The surface this minibinder covered on a bacterial phosphohistidine phosphatase was made mostly of helices, bordered by loops and a short stretch of strand. It offered exposed aromatic and aliphatic side chains with charged groups around them.

Target sequence: MKKLIFIRHGRAEDQVAGISDFERSLTVKGKVISREMACRFKEKENKHGLLFITSPAFRALETAYIFAGEFGIKPEEIQIDSNLYFRADIKHLITILNKTDKEIETIALFGHNPSITELPDRLCRDGCEFLTKTSIVCISFPVSKWSELKTDSGKQEYFLKPVKKNEQDLYT

Starting binder, 68 residues: MTKEEEVLKILESLKTLDKREYIRKFRELMKENFPEVFDAIFEMKKDATDESKKLYAKLIAEVIKGII

A model of the two together, with the target as the first chain:
């Protein structure tokens, strides 16, 4: 069984003069929520056969580093894929899969909408819902090799969204 | 000392800067010292080599430690 996990980056700073979109870093709130989601991810996953691949953009890489910290995965162990920034599609994903060693059981991909939502939606047998910032979707495939993975064949194992406090918490 | 080591030392000395100034300085250091990496990773003008990705990963890890 192989798993693909799609993670949308956390909340990032607005673009300002002298800071390009590529260089937008996480906000303080984006870091806090990313740490919370990383803990929930750790409860679902383990380090065995786990590979992290991220967009090179600051906000995605920063999110990936927060998640990797829960497993003791070092920065040098995280792979960078520029197509995850704005051009990721099924063709690019297949290219990633064809290069991935068979002993890797799980790939966690850190990226951006729209592709970070579109990829799992295309892969899941029943589709997948929209990923909000810092959301996580895990899709499993009944294959022994990454080269056997096909669209519209995956099973959603879990979908985790950040939890916001709401006004109802104040009245109970 | 390698160029990588020199840049890492400079980044350590800059950690007291304002976050935006630190990020701007990092961009400048990459452009000046590693133009091949800068073109491939920051500007996406060409495919990044494995060596460029490893260098970027190491340097950006230091920058992320410095961002408040």
């Amino acid at each position: 069984m192989k798993k693909l996990i799609f993670i949308r980056h956390g909340r990032a700073e607005d673009q300002v003069a002298g800071i390009s979109d590529f260089e937008r870093s996480l906000t303080v709130k984006g870091k806090v929520i990313s740490r919370e989601m990383a803990c929930r991810f750790k409860e679902k996953e383990n380090k065995h056969g786990l590979l992290f691949i991220t967009s090179p953009a600051f906000r995605a890489l920063e999110t990936a580093y927060i998640f990797a910290g829960e497993f003791g995965i070092k920065p040098e162990e995280i792979q960078i894929d520029s197509n995850l920034y704005f051009r990721a599609d099924i063709k690019h994903l297949i290219t990633i899969l064809n290069k991935t060693d068979k002993e890797i059981e799980t790939i966690a991909l850190f990226g951006h909408n729209p592709s970070i939502t579109e990829l799992p939606d295309r892969l899941c047998r029943d589709g997948c819902e929209f990923l909000t910032k810092t959301s996580i979707v895990c899709i499993s495939f009944p294959v022994s090799k990454w080269s056997e993975l096909k669209t519209d064949s995956g099973k959603q194992e879990y979908f985790l969204k950040p939890v916001k406090k709401n006004e109802q918490d104040l009245y109970t | 000392m390698t160029k990588e080591e020199e840049v890492l030392k400079i980044l350590e000395s800059l950690k007291t800067l304002d976050k935006r100034e630190y990020i701007r300085k990092f961009r400048e250091l990459m452009k000046e010292n590693f133009p091949e990496v800068f073109d491939a990773i920051f500007e996406m003008k060409k495919d990044a080599t494995d060596e460029s990705k490893k260098l970027y990963a190491k340097l950006i890890a230091e920058v992320i430690k410095g961002i408040i």

The target's Phe22, Phe58, Leu61 and Tyr65 formed the hydrophobic middle of the patch, with Glu13, Glu23 and Lys31 nearby. The binder met it mainly with its second and fourth helices. All structures and outcomes here were computed, not measured: each effect came from comparing how a structure prediction model rated the interfaces.

## Val63→Ile

The first candidate, Val63→Ile in the binder's fourth helix, was much less likely to bind than the starting design, by the model. Valine had only grazed the target's Phe58. Isoleucine adds one carbon, perhaps more than the spot could hold, but no reliable complex emerged to check that against.

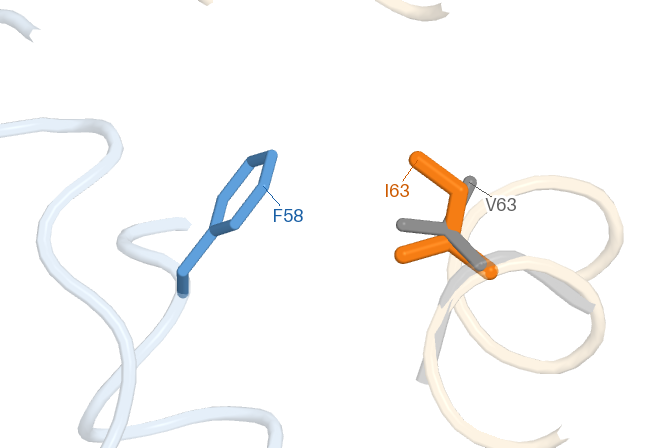
Val63→Ile overlaid on the earlier pose near the target's Phe58, with the old side chain gray, the new one orange and target residues blue. Dashes in these pictures mark polar contacts in a single prediction; the text follows the consensus of the predictions, so the two can differ.

## Ile64→Val

Shortening the next binder residue, Ile64→Val, sharply lowered the predicted chance of binding. Isoleucine had rested against the target's Glu62 and Tyr65. Valine keeps the branched shape with less reach, which may have loosened that fit, though the model could not place this candidate with confidence.

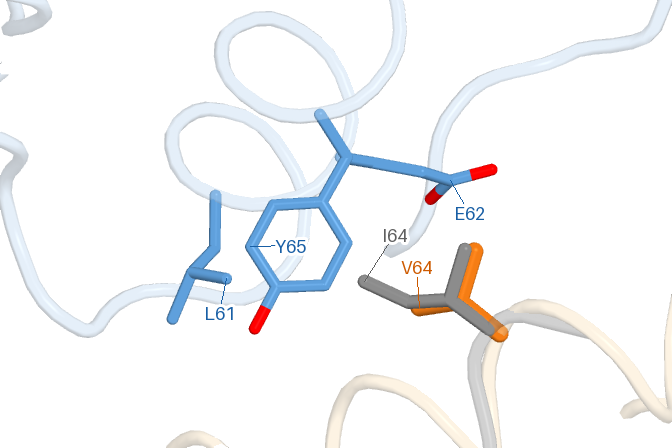
Ile64→Val overlaid on the earlier pose, with the target's Leu61, Glu62 and Tyr65.

## Ala61→His

With Ala61→His, also in the fourth helix, the model found binding far less likely. Histidine touched the target's Tyr65 and Pro75 just as alanine had, so lost contacts were not the explanation. Its ring may simply have been too bulky for the space.

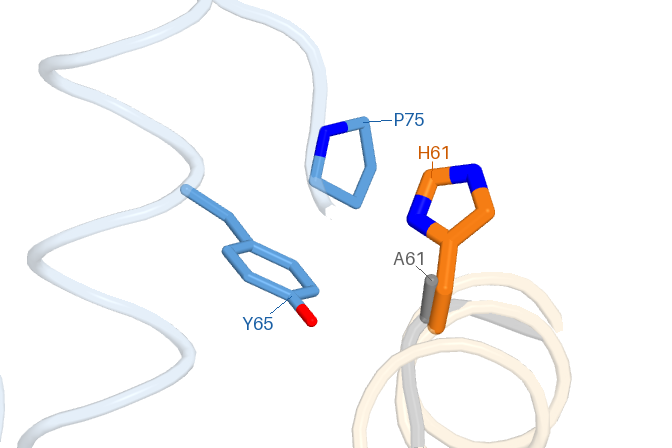
Ala61→His beside the target's Tyr65 and Pro75.

## Ala61→Val

Ala61→Val also left the binder much less likely to bind, according to the model. Alanine's fit against the target's Tyr65 and Pro75 gave way to an uncertain pose. Valine is smaller than histidine, but it branches next to the backbone and could still have crowded those rings.

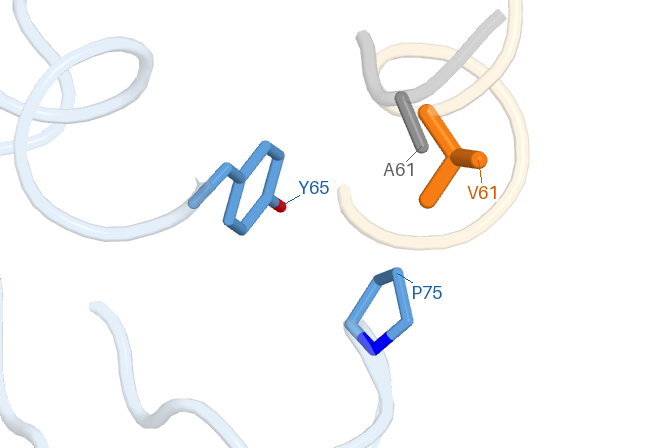
Ala61→Val with the target's Tyr65 and Pro75.

## Lys65→Leu

The model rated Lys65→Leu, in the binder's fourth helix, more likely to bind, and it became the best design so far. Neither side chain made steady contact with the target, so the contacts did not explain the gain. Leucine sits well in helices and removes a charge, so the benefit may have been indirect.

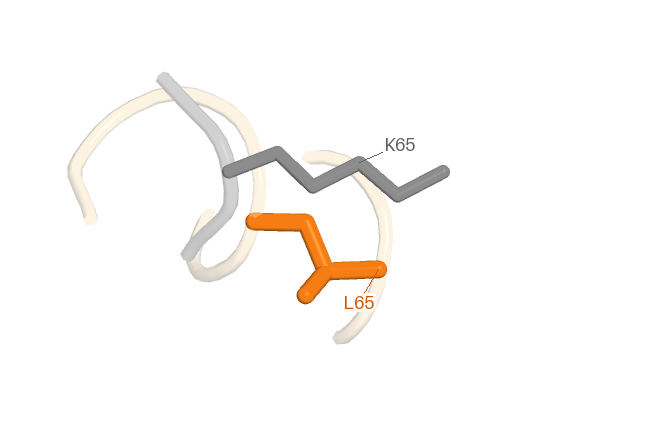
Lys65→Leu, with no target residue close enough to draw.

## Phe42→His

On that new background, Phe42→His in the third helix made predicted binding much less likely. Both rings lay against the target's Phe22. Histidine is smaller and more polar, and was probably a poorer partner for that hydrophobic surface.

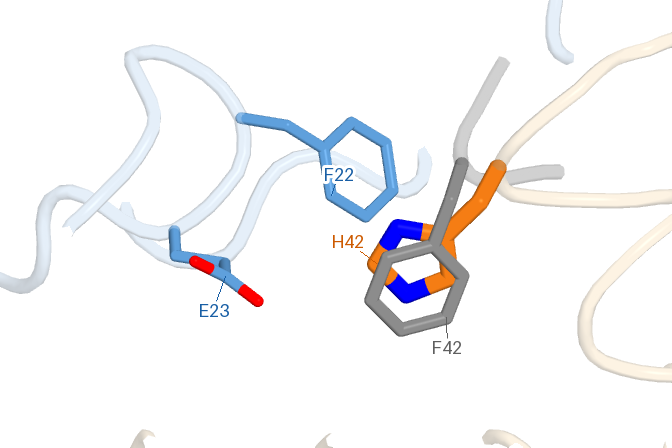
Phe42→His next to the target's Phe22 and Glu23.

## Phe26→Met

Phe26→Met, in the second helix, fell far below the best design so far in its modelled likelihood of binding. Phenylalanine had packed against the target's Phe58, whereas the methionine candidate had no dependable pose. A flexible chain may have been a poor substitute for a flat, rigid ring.

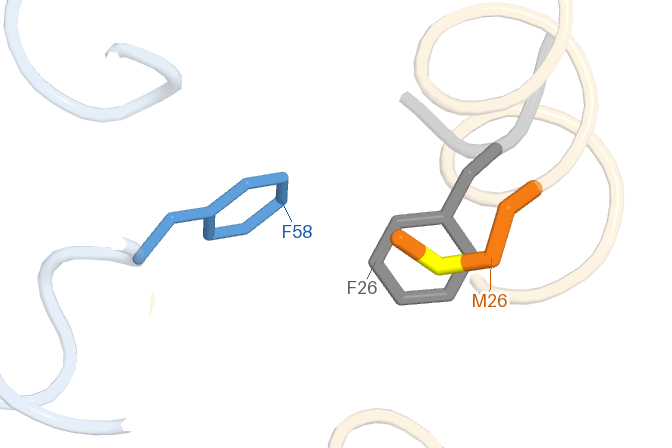
Phe26→Met near the target's Phe58.

## Ile64→Val alongside Leu65

Ile64→Val came up again, now with the binder's Leu65 in place, and was again predicted to be much less likely to bind. Valine kept the contact with the target's Glu62 but traded Tyr65 for Phe58, while the binder's Leu65 moved against Tyr65. Together, the two attempts suggested that this position needed isoleucine's extra reach.

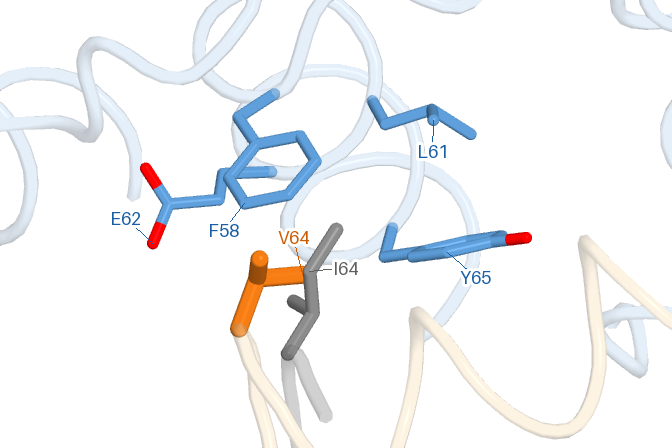
Ile64→Val among the target's Phe58, Leu61, Glu62 and Tyr65.

## Phe26→Ser

Binding became far less likely in the model after Phe26→Ser. Small, polar serine offered little to replace the ring that had met the target's Phe58, and the binder's placement was uncertain. As with methionine, losing the aromatic surface was a plausible cause.

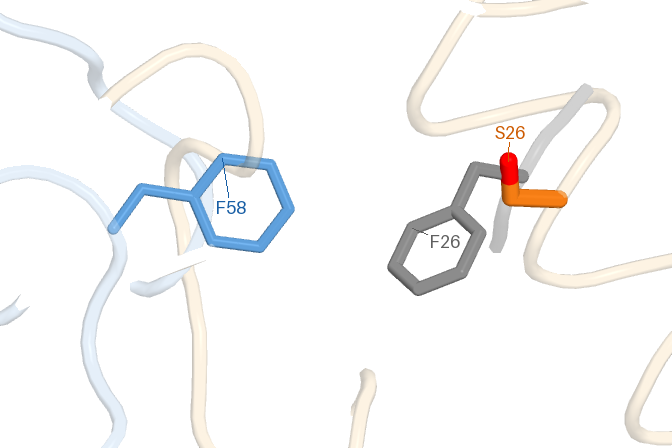
Phe26→Ser overlaid on the earlier pose beside the target's Phe58.

## Met44→Leu

Met44→Leu, in the binder's loop after the third helix, brought a steep drop in the computed chance of binding. Methionine had reached the target's Phe22, Tyr85 and Phe86. Shorter, branched leucine may have been unable to thread among those rings, although the prediction was too uncertain to show it.

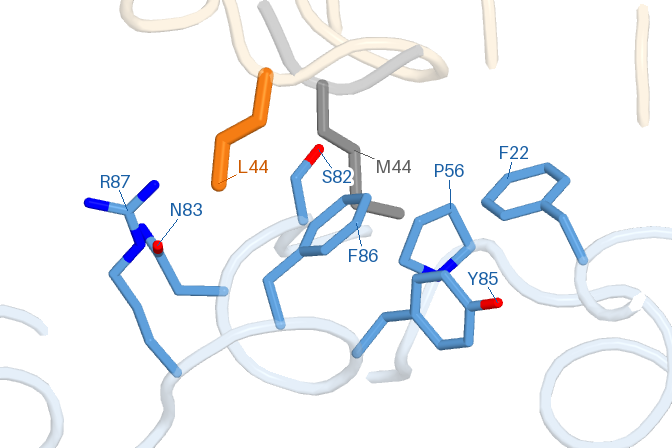
Met44→Leu with nearby target residues, including Phe22, Tyr85, Phe86 and Arg87.

## Phe42→Met

The candidate carrying Phe42→Met was much less likely to bind, as the model saw it. Methionine still touched the target's Phe22, but the binder's Arg27 stopped packing against Glu23, and its Ile64 lost the target's Tyr65. Since neither histidine nor methionine could stand in, the position seemed to need a ring that was both large and nonpolar.

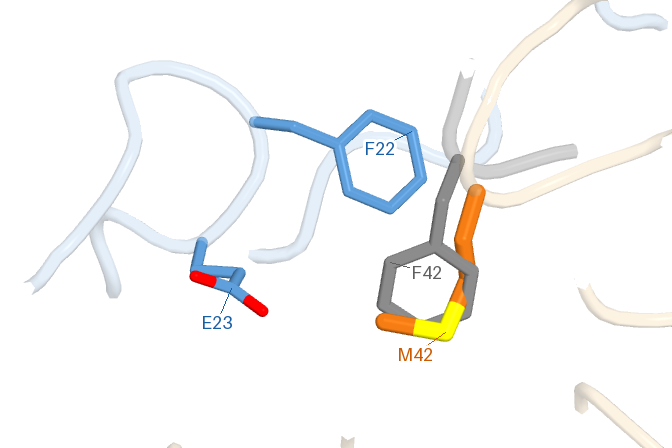
Phe42→Met beside the target's Phe22 and Glu23.

## Ala40→Leu

For Ala40→Leu in the third helix, the model put the odds of binding far lower. Alanine had just brushed the target's Ser82, and with leucine no convincing pose was found. A large greasy side chain may have had no room beside that polar residue.

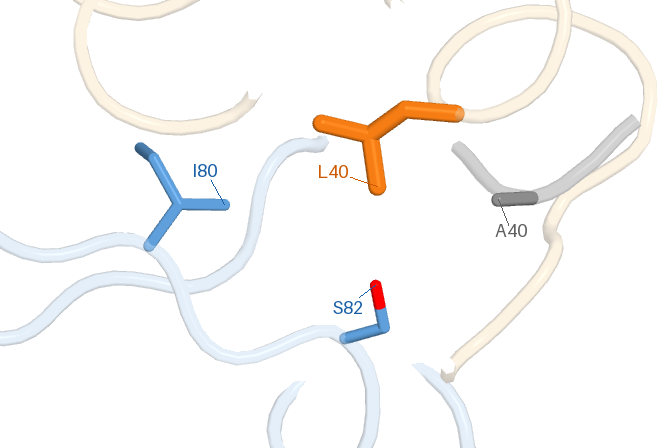
Ala40→Leu near the target's Ile80 and Ser82.

## Ala61→Ser

Ala61→Ser raised the predicted likelihood of binding and joined Leu65 in the best design so far. Serine kept alanine's contacts with the target's Tyr65 and Pro75. Elsewhere, the binder's Arg24 picked up a hydrogen bond to the backbone of the target's Ala17, while Met44 lost touch with Phe22. Staying small probably spared serine the trouble seen with histidine and valine, but its own contacts did not show why it beat alanine.

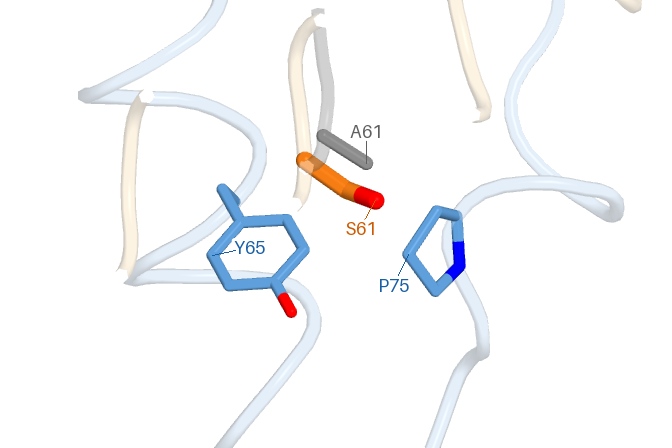
Ala61→Ser against the target's Tyr65 and Pro75.

## Arg27→Lys

Arg27→Lys, in the second helix, was judged by the model to be far less likely to bind. Lysine preserved both the packing and the salt bridge with the target's Glu23. However, the binder's Arg20, Ile23 and Arg24 lost their respective contacts with the target's Val16, Ile19 and Ala17, even as its Ile67 gained one with Glu62. Arginine's longer reach and broad tip may have helped seat the helix against that target loop.

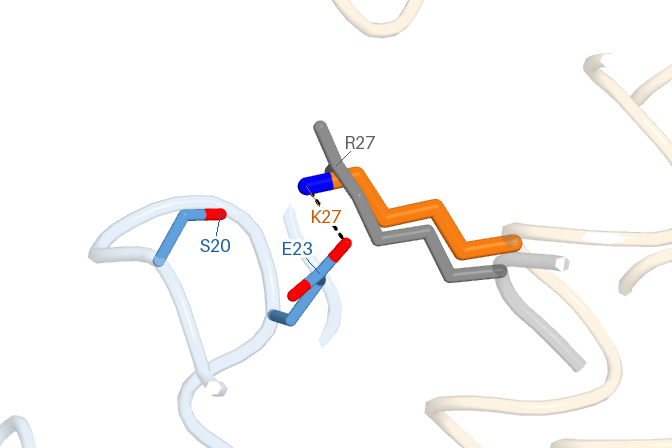
Arg27→Lys with the target's Ser20 and Glu23.

## Ile23→Met

The modelled prospects of binding fell a long way with Ile23→Met, in the same helix. Isoleucine had spanned the target's Ile19, Glu23 and Phe58, and methionine kept only Phe58. The binder's Arg24 also let go of Ala17 and Gly18, and its Phe42 came off the target's Glu23. Isoleucine's compact branch apparently filled this site better than a straight chain.

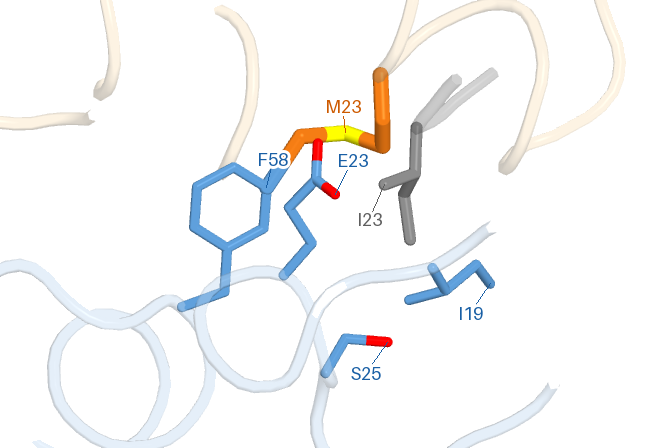
Ile23→Met among the target's Ile19, Glu23, Ser25 and Phe58.

## Lys53→Gln

Lys53→Gln, in the fourth helix, made the binder more likely to bind by the model's estimate, and was kept. Lysine had hydrogen bonded to the backbone of the target's Ile80. Glutamine instead engaged both the backbone and side chain of Ser82, plausibly because its amide can donate and accept hydrogen bonds. The binder's Met44 gained a backbone hydrogen bond to Arg87, and its Ala57 settled against Ile80. Its Ser61 left the target's Pro75 and formed a hydrogen bond to Tyr65.

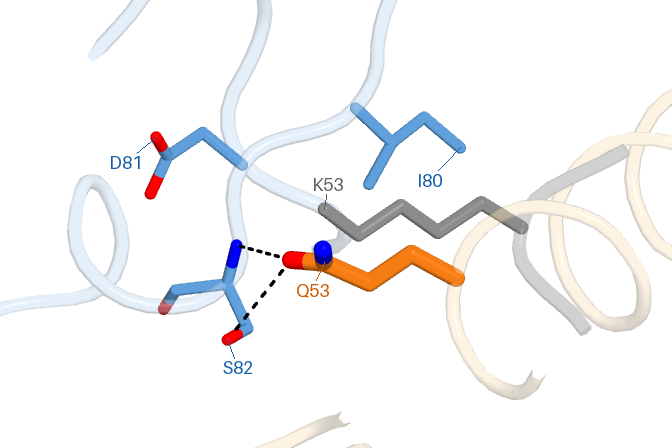
Lys53→Gln beside the target's Ile80, Asp81 and Ser82.

## What the target asked for

The best design overall combined Lys65→Leu, Ala61→Ser and Lys53→Gln. The model found it far more likely to bind than the starting design and was confident in its interface, where the binder's Leu65 now rested on the target's Tyr65 and Pro75.

Final binder: MTKEEEVLKILESLKTLDKREYIRKFRELMKENFPEVFDAIFEMKKDATDESQKLYAKLISEVILGII

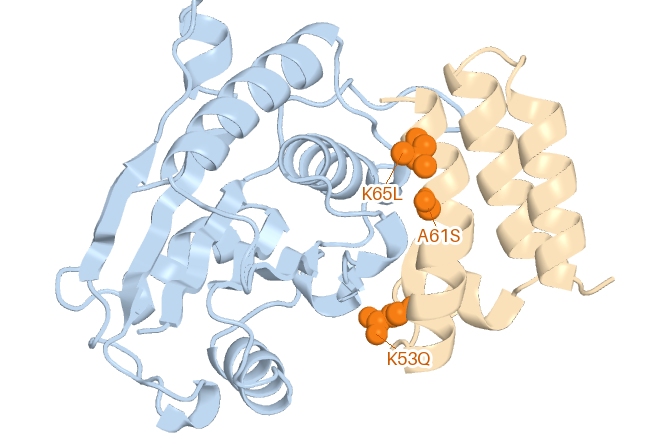
The whole final complex, with the target pale blue, the binder pale orange and the side chains that differ from the start as orange spheres.

The predictions favored a closely fitted hydrophobic center. On the binder, that meant phenylalanine at 26 and 42 against the target's Phe58 and Phe22, isoleucine at 23 and 64, and flexible methionine at 44 near Tyr85. The binder's Tyr56 lay against the target's Phe22, Pro56, Leu61 and Ile80, and its Lys19 paired with Glu13, but neither was ever varied.

Around that center, the model preferred binder Arg27 facing the target's Glu23, Gln53 hydrogen bonding to Ser82, and small, polar Ser61 with nonpolar Leu65 beside the target's Tyr65. It disfavored added bulk at binder positions 40, 61 and 63, replacing either phenylalanine, and even mild-looking swaps at 23, 27, 44 and 64, where matching charge or greasiness alone was not enough.